Substitutions in an antibody against a cro/C1-type helix-turn-helix protein

The target was an HTH cro/C1-type domain-containing protein from Alteromonadales, or possibly one domain of it. The site comprised several helical stretches and adjoining loops.

Target sequence: MLDQDEVNALISKNLRAIRLERGYSLQRLGDVLNCSNQQYSLFELNKNRIFAAQLALIADFYGVDIGYFFSE

Starting antibody Fv: VH: QVQLKESGPGLVQPSQTLSLTCTVSGFSLTKHMVNWVRQATGRGLEWMGGVDPGDTKLYNSALKSRLTITRDTSKSQVFLKMHSLQSEDTATYYCARMYPPIRGSEYNKSAWGQGTTVTVSS VL: DIQMTQSPASLSASLGETVTIECRASEDIGDELAWYQQKPGKSPQLLIYNADKLDTGVPSRFSGSGSGTQYSLKINSLQSEDVASYFCQHSYGDFKTFGGGTKLELK

Predicted complex (target, then binder):
């Protein structure tokens, strides 16, 4: 059974993981979402919840399946 | 086989512009951020700035007014230009891939050049 | 900008001792902290990332701990090859700041 808090934490962890793996700045991801680097950082820290459409834009930017962000 | 190598002048006069080149091999500039870090003799490390895979430039706020970082991805080179040199800019200059590795760690290894020493003297 | 305060500035210890180096950030850095070792005449080398994770090939006598604004590097059973300068570095956000460094010497 899925728990929203656990899934949101996993999404945030994977957002940070792929950005650091690929070597991108927070500002670069802010540009992808048309938001500030501070706003993007809050998604990675699980302090703001990311919308499904924003997650889709990020998946497209990285060229990965959106399921990446839900995997352990 | 990841390598970074700094090159440039060893001696520069005050008020002149420093130009350094970082030549990289074993990885692509379109996949990894490259940073510039300097260290005065017997002192700490100072991050100067860097450029990410998307060509976003980041600068230390104390240096931003006189510092420009650019790159040529086809030549695997990153460039640093710093204007208005003073004696306090005497240092060893490094280019580096700096941590952070993440889960699986295979993609984000730290790697530093050997450094190039720049002396600013009249 | 986030300031990193590192202590002590220098440290003398004997072989086999356990030493601890401290690093304080001016703000919560979310465990985005690394420790580097720099031997004389050499480039810095990564020891610890994400506050407590050893980089590949780093001896297990090194360990990192801490959270929020307070972080430590611990060297158990000091060896002669551990004579070096040690630096903490935050990687929180897009900017990086090093601590002032700790020079470790043998007694």
């Amino acid at each position: 059974m899925l728990d929203q808090d656990e899934v949101n934490a996993l999404i945030s962890k994977n957002l940070r993981a792929i950005r650091l793996e690929r070597g991108y700045s927070l500002q670069r991801l802010g540009d992808v979402l048309n938001c500030s680097n501070q706003q993007y950082s809050l998604f990675e820290l699980n302090k703001n919840r990311i919308f499904a459409a924003q997650l889709a834009l990020i998946a497209d930017f990285y060229g990965v399946d959106i399921g990446y962000f839900f995997s352990e | 086989q990841v390598q970074l190598k700094e090159s440039g002048p060893g001696l520069v006069q005050p008020s002149q512009t420093l130009s350094l080149t970082c030549t990289v091999s074993g990885f692509s500039l379109t996949k990894h951020m490259v940073n510039w870090v300097r260290q005065a003799t017997g002192r700490g490390l100072e991050w100067m700035g860097g450029v990410d895979p998307g060509d976003t430039k980041l600068y230390n706020s104390a240096l931003k007014s006189r510092l420009t970082i650019t790159r040529d991805t086809s030549k695997s080179q990153v460039f640093l230009k710093m204007h208005s040199l003073q004696s306090e800019d005497t240092a060893t200059y490094y280019c580096a891939r700096m941590y952070p590795p993440i889960r699986g760690s295979e993609y984000n290894k730290s790697a530093w050049g050997q450094g190039t020493t720049v002396t600013v003297s009249s | 900008d986030i300031q990193m305060t590192q202590s002590p500035a220098s440290l003398s210890a004997s072989l086999g001792e356990t030493v601890t180096i401290e690093c304080r950030a001016s703000e919560d850095i979310g465990d985005e902290l690394a420790w580097y070792q720099q031997k004389p005449g050499k480039s810095p080398q990564l020891l610890i990332y994400n506050a407590d994770k050893l980089d590949t090939g780093v001896p297990s006598r090194f360990s990192g701990s801490g959270s929020g604004t307070q972080y430590s590097l611990k060297i158990n059973s000091l060896q002669s090859e551990d004579v070096a300068s040690y630096f903490c570095q935050h990687s929180y956000g897009d900017f990086k700041t090093f601590g002032g460094g700790t020079k470790l010497e043998l007694k």

All structures and binding outcomes were computed, with nothing measured at the bench. Binder residues are marked HC (heavy chain) or LC (light chain), and unmarked residues belong to the target. Numbering runs sequentially along each chain.

In the starting model, HC Asp52 in CDR-H2 lay against the target loop at Tyr24 and Ser25, hydrogen bonding to the backbone and side chain of Ser25. In CDR-H3, HC Ile102 rested on Ala17, Leu20 and Glu21, while HC Arg103 hydrogen bonded to Asn14 and Tyr68. LC Glu32 formed a salt bridge with Arg16. In CDR-L3, LC Tyr92 met Leu45, and LC Asp94 hydrogen bonded to Asn37 and the backbone of Leu26 and Gln27. This design served as the first lead.

The first variant combined HC p.Asp52Phe with LC p.Gly30Gln, and its predicted effect was to reduce binding. Phenylalanine could not supply the aspartate's hydrogen bonds to Ser25, whereas LC Gly30, in CDR-L1, had no steady contact to lose. That made the HC substitution the likelier cause, although the variant could not be placed reliably on the target.

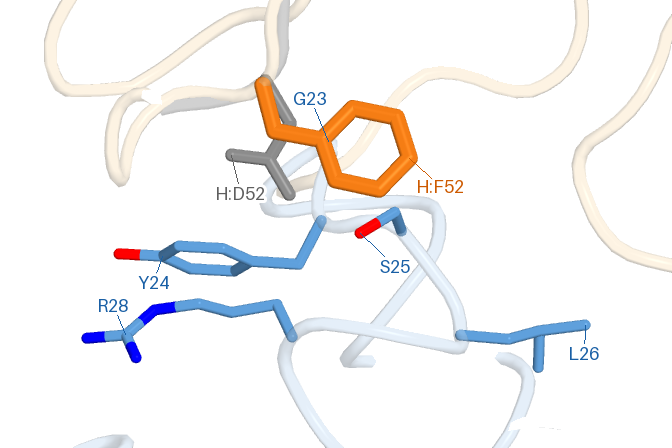
HC p.Asp52Phe is laid onto the earlier pose, with the old side chain gray, the new one orange, and target Gly23, Tyr24, Ser25, Leu26 and Arg28 blue. In every panel, a dashed line is a polar contact in that particular model; a bond that most other predictions lack is treated as absent in the text.

For LC p.Tyr92Lys with LC p.Gly93Ile, the computed verdict was stabilizing for binding. Lysine kept the packing against Leu45, presumably through its hydrocarbon stem, and isoleucine only grazed Leu26, as glycine had. These similar contacts did not explain the gain, and neither substitution could be credited alone. Both were carried forward in what became the current lead.

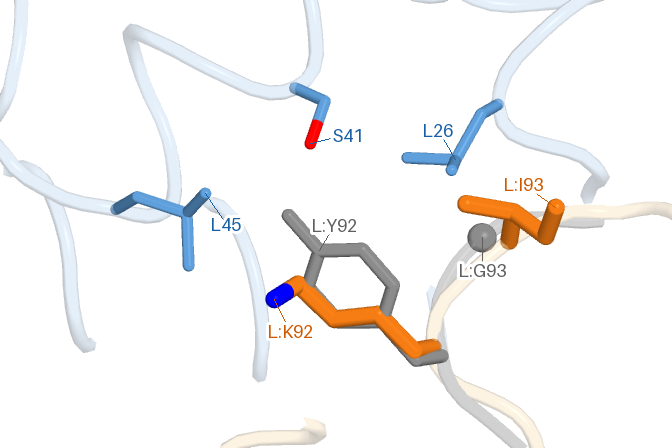
LC p.Tyr92Lys and LC p.Gly93Ile are shown with target Leu26, Ser41 and Leu45.

The variant carrying HC p.Leu58Gln and LC p.Lys92Arg was predicted to perform far worse than the current lead. HC Leu58, in CDR-H2, had packed against Ser25 and Gln27, and LC Lys92 against Leu45. A polar amide and a broader charged group may have suited those surfaces poorly, but no dependable pose emerged to show which mattered.

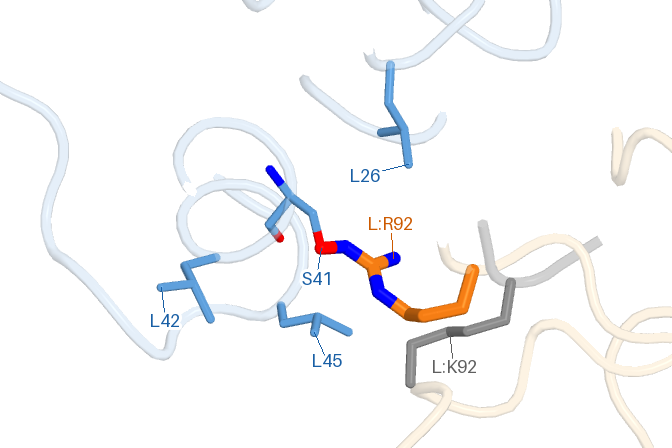
LC p.Lys92Arg is shown with target Leu26, Ser41, Leu42 and Leu45.

On its own, HC p.Asp52Gln reduced predicted binding. The longer, neutral side chain stayed against Tyr24 but exchanged the Ser25 hydrogen bonds for bonds to Arg28 and the Gly23 backbone. The binder shifted, bringing HC His32 onto Glu21 and HC Met33 onto Gly23, while HC Thr56 left Gln27 and HC Leu58 left Ser25. The new contacts apparently did not repay the loss of the original fit.

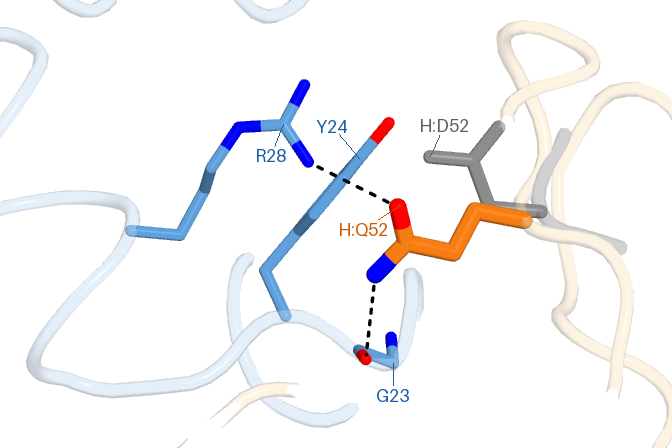
HC p.Asp52Gln appears with target Gly23, Tyr24 and Arg28, with the old binder laid onto the new pose.

Together, HC p.Lys31Ala, HC p.Asp52Asn and HC p.Pro100Ser were computed to be strongly destabilizing for binding, and left the pose uncertain. In the current lead, HC Lys31 only brushed Arg22, while HC Pro100 packed against Leu20. Asparagine preserved aspartate's size but replaced an accepting oxygen with a donor group, which may have disturbed the bonds to Ser25. The three effects could not be separated.

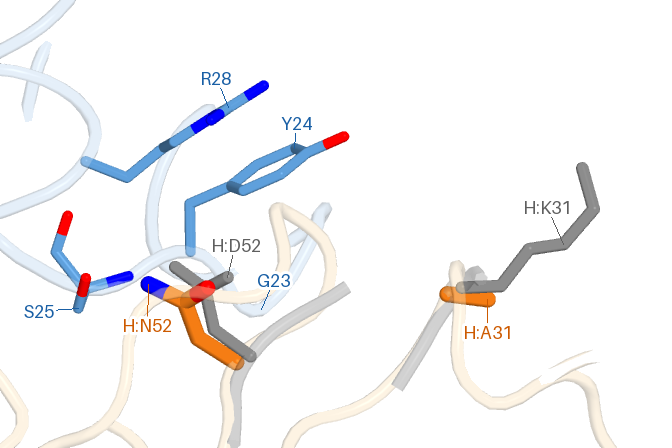
HC p.Asp52Asn and HC p.Lys31Ala are overlaid on the earlier pose near target Gly23, Tyr24, Ser25 and Arg28.

The LC p.Lys92Leu variant performed better than the current lead in the predictions, and replaced it. Lysine had packed against Leu45, whereas the leucine residue hydrogen bonded to Arg16 through its own backbone. Because a leucine side chain cannot make that bond, its benefit may have been indirect, from settling the loop or removing a positive charge near Arg16.

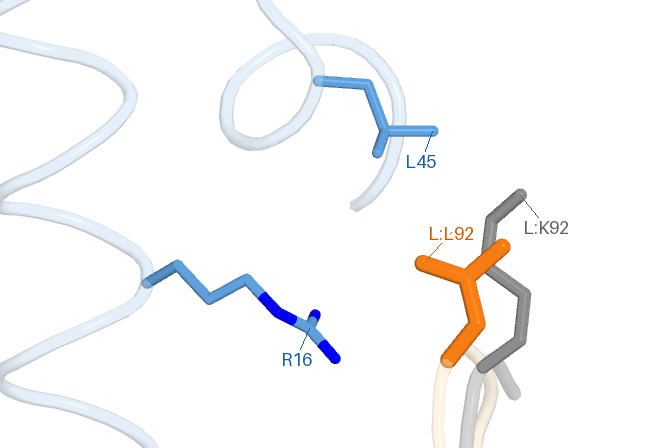
LC p.Lys92Leu is shown with target Arg16 and Leu45.

The modelled effect of HC p.Gly54Asp was to reduce binding. Glycine, in CDR-H2, had scarcely reached Tyr24 and Arg28, while aspartate packed against both and formed a salt bridge with Arg28. The contacts therefore did not explain the loss. The loop may have needed glycine's backbone freedom, or stripping water from the carboxylate may have cost more than the bridge returned.

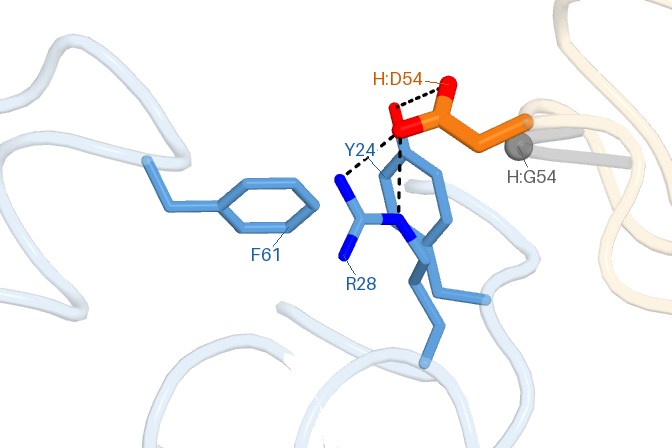
HC p.Gly54Asp is shown with target Tyr24, Arg28 and Phe61.

For HC p.Asp52Thr, HC p.Gly54Leu and LC p.Ser91Arg together, the predicted verdict was sharply destabilizing. Threonine removed the carboxylate that held Ser25, leucine added bulk near Tyr24 and Arg28, and arginine replaced a small CDR-L3 residue with no consistent target contact. Lost bonds and crowding were both plausible, but there was no trustworthy pose to check.

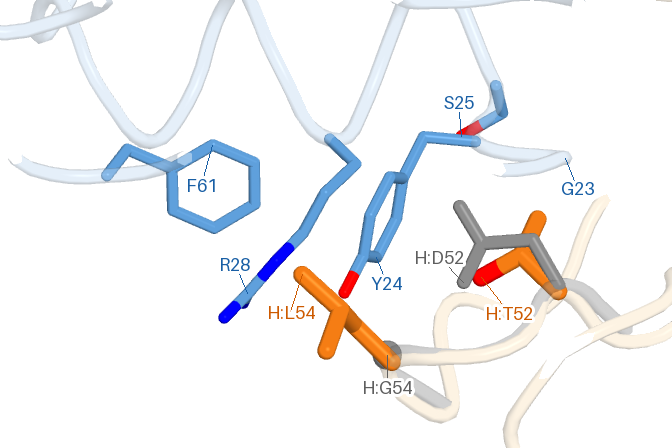
HC p.Asp52Thr and HC p.Gly54Leu are overlaid on the earlier pose near target Tyr24, Ser25, Arg28 and Phe61.

The variant with HC p.Tyr99Gly, HC p.Pro100Ile and LC p.Gly30Gln was predicted to perform far better than the current lead. LC Gln30 reached Leu45, giving that position a contact it had lacked. HC position 99 had no steady contact before or after, and HC Ile100 gave up proline's packing against Leu20. Further along CDR-H3, however, HC Ile102 regained its contact with Ala17, HC Arg103 recovered its hydrogen bond to Asn14, and HC Asn108 bonded to the Glu21 backbone. The HC substitutions may have let the loop seat better, although none of the three was tested alone. All three entered the current lead.

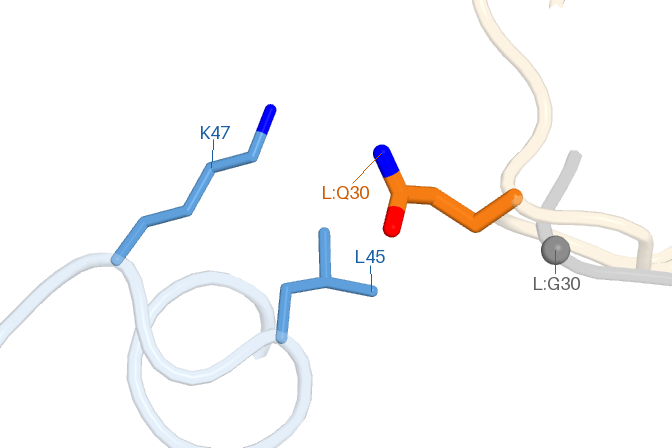
LC p.Gly30Gln is shown with target Leu45 and Lys47.

Combining HC p.Asp52Phe, HC p.Gly54Asp and HC p.Ile102Val lowered predicted binding. Phenylalanine touched Tyr24 without bonding to Ser25, and the new aspartate merely skimmed Tyr24 and Phe61. The shorter valine kept Ala17 but lost Leu20 and Glu21. The binder again shifted, gaining contacts with Glu21 and Arg22 through CDR-H1 while CDR-H2 lost packing on Gly23, Ser25 and Gln27. The resemblance to HC p.Asp52Gln suggested that HC Asp52 helped fix the binder's position.

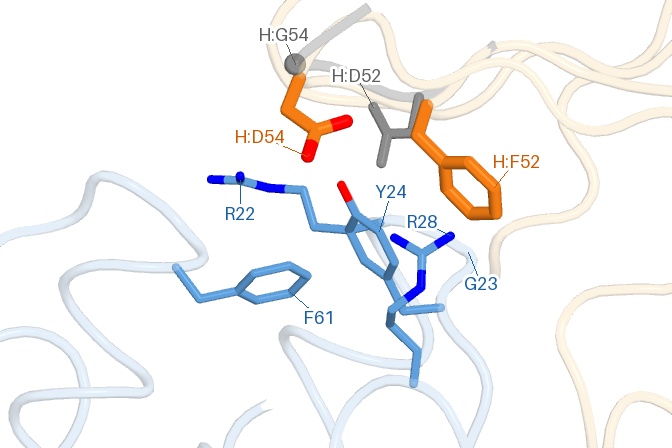
HC p.Asp52Phe and HC p.Gly54Asp appear with target Arg22, Tyr24, Arg28 and Phe61, with the old binder laid onto the new pose.

The set of HC p.Asp52Phe, HC p.Pro101Ile and LC p.Lys96Arg was computed to destabilize binding greatly, and yielded no reliable arrangement. Neither HC Pro101 nor LC Lys96 had steadily touched the target, so any effect of theirs may have come through loop shape. The clearest chemical loss was again the group that bonded to Ser25.

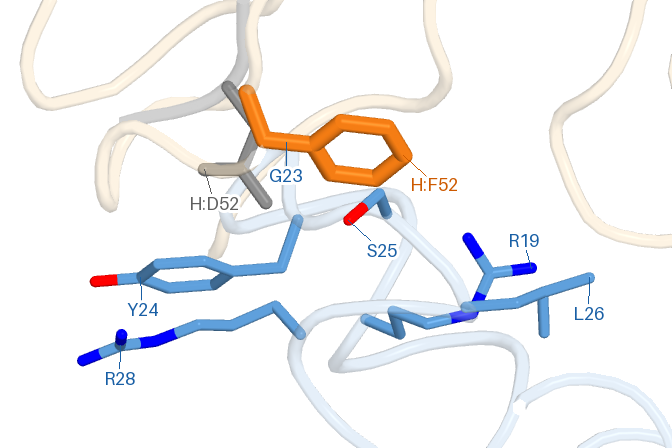
HC p.Asp52Phe is overlaid on the earlier pose near target Arg19, Tyr24, Ser25 and Arg28.

With HC p.Asp52Phe and HC p.Leu58Val, the binder was expected to perform far worse than the current lead. Both original residues had contacted Ser25, and the leucine also lay against Gln27. Shortening it while removing the aspartate may have weakened one patch from two sides, though the new contacts could not be established.

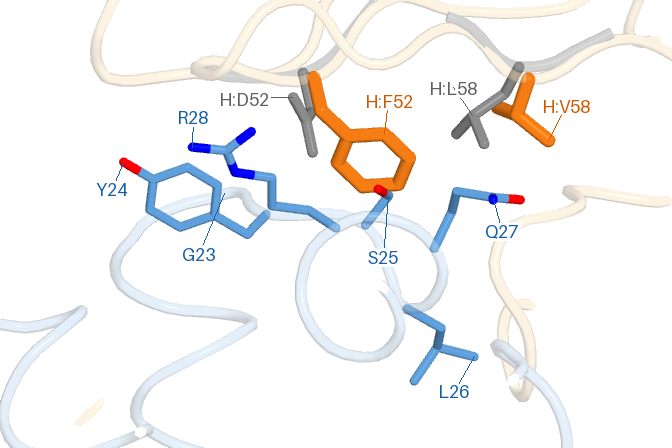
HC p.Asp52Phe and HC p.Leu58Val are overlaid on the earlier pose beside target Gly23 through Arg28.

The next variant joined HC p.Asp52Phe and HC p.Leu58Val with LC p.Lys96Arg, which greatly reduced predicted binding relative to the current lead. Its placement was also uncertain. Exchanging one positive residue for another, at a position without steady target contact, evidently did not make up for the changes facing Ser25 and Gln27.

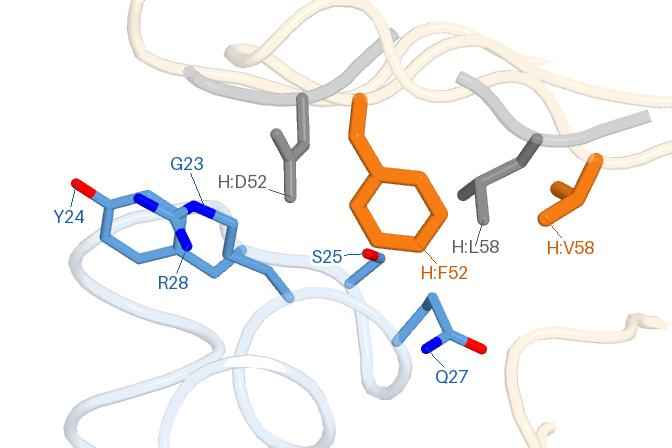
HC p.Asp52Phe and HC p.Leu58Val are shown with target Tyr24, Ser25, Gln27 and Arg28.

For HC p.Met33Asp with HC p.Asp52Phe, the computed verdict was heavily destabilizing, with no convincing pose. HC Met33, in CDR-H1, had made only glancing contact with Gly23. The pair preserved the binder's net charge, suggesting that a carboxylate on the neighbouring loop was no substitute for one placed at Ser25.

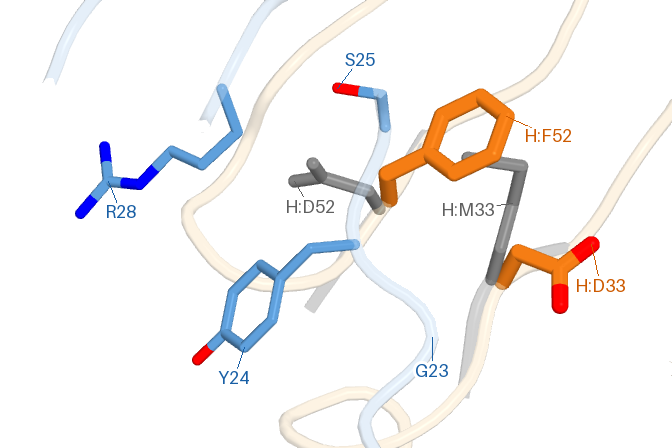
HC p.Asp52Phe and HC p.Met33Asp are overlaid on the earlier pose near target Gly23, Tyr24, Ser25 and Arg28.

The variant pairing HC p.Gly54Asp with LC p.Lys96Arg was predicted to perform worse than the current lead. Aspartate again turned glycine's faint contacts into packing against Tyr24 and Arg28 and a salt bridge with Arg28. LC position 96 still made no steady contact. As with HC p.Gly54Asp alone, an attractive charge pair was a poor guide to the outcome.

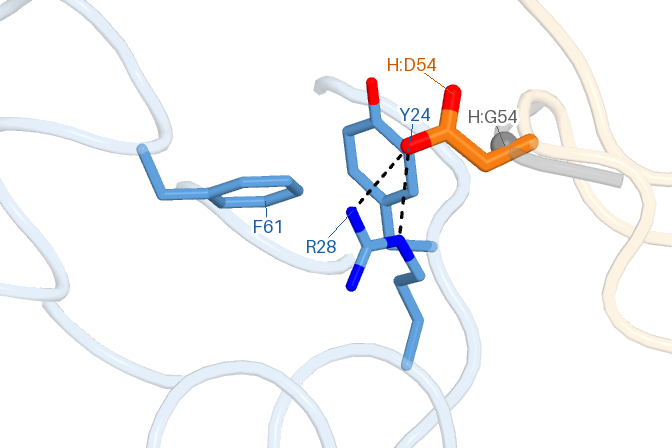
HC p.Gly54Asp appears beside target Tyr24, Arg28 and Phe61.

The single substitution LC p.Asp94Asn cut predicted binding by a large margin. In the current lead, the aspartate lay against Ser25 and Leu26 and hydrogen bonded to the backbone of Leu26 and Gln27, at the start of a helix. Exposed backbone NH groups at such helix ends favor a negatively charged acceptor. The similarly sized but neutral asparagine probably filled that role poorly, although the variant gave no reliable structure to confirm it.

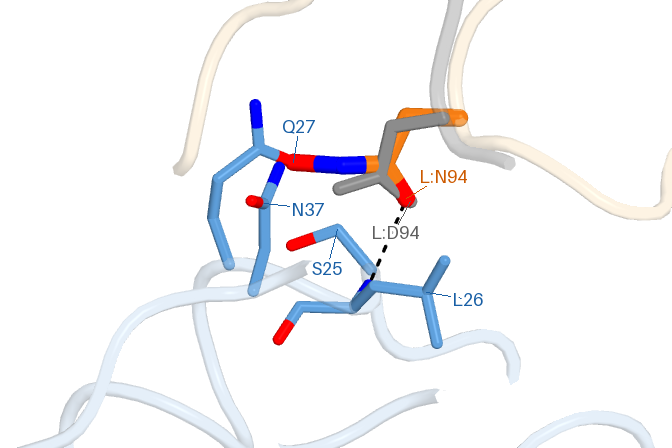
LC p.Asp94Asn is shown with target Ser25, Leu26, Gln27 and Asn37.

The best design overall was the ninth variant, predicted to bind far better than the start, with a confidently modelled interface. Relative to the start, it carried HC p.Tyr99Gly, HC p.Pro100Ile, LC p.Gly30Gln, LC p.Tyr92Leu and LC p.Gly93Ile.

Final design: VH: QVQLKESGPGLVQPSQTLSLTCTVSGFSLTKHMVNWVRQATGRGLEWMGGVDPGDTKLYNSALKSRLTITRDTSKSQVFLKMHSLQSEDTATYYCARMGIPIRGSEYNKSAWGQGTTVTVSS VL: DIQMTQSPASLSASLGETVTIECRASEDIQDELAWYQQKPGKSPQLLIYNADKLDTGVPSRFSGSGSGTQYSLKINSLQSEDVASYFCQHSLIDFKTFGGGTKLELK

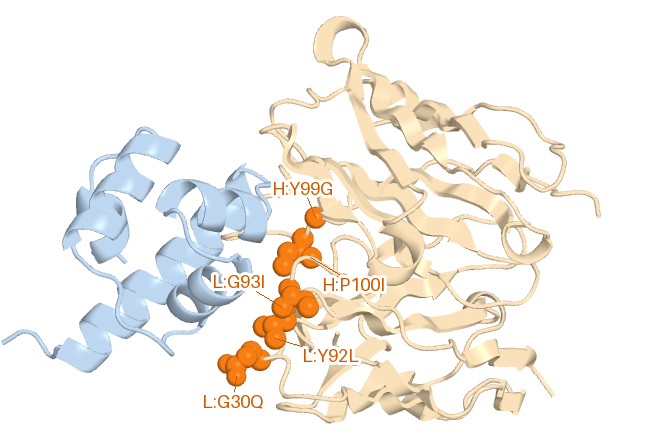
The whole final complex shows the target in pale blue, the binder in pale orange, and side chains that differ from the start as orange spheres.

The predictions favored two short, acidic side chains around target Ser25 through Gln27: HC Asp52, bonding to Ser25, and LC Asp94, bonding to the backbone just beyond it. Every variant that replaced either one fared worse. HC Pro53, HC Thr56 and HC Leu58 supplied the surrounding packing.

Along the preceding helix, the favored design placed hydrophobic HC Ile102 on Ala17, Leu20 and Glu21. Positive HC Arg103 bonded to Asn14 and Tyr68 and formed a salt bridge with Glu21, whose backbone was held by HC Asn108. Arg16 was met by acidic LC Glu32 and the LC Ser91 backbone, while uncharged LC Gln30 and LC Leu92 packed against Leu45.

The predictions argued against swapping either aspartate for an amide, and against giving up HC Gly54 for a salt bridge. They also disfavored replacing HC Leu58, though only in combination with other substitutions. The gains came from variants that kept both aspartates while changing residues near Leu45, in one case together with CDR-H3 residues that may have shaped the loop.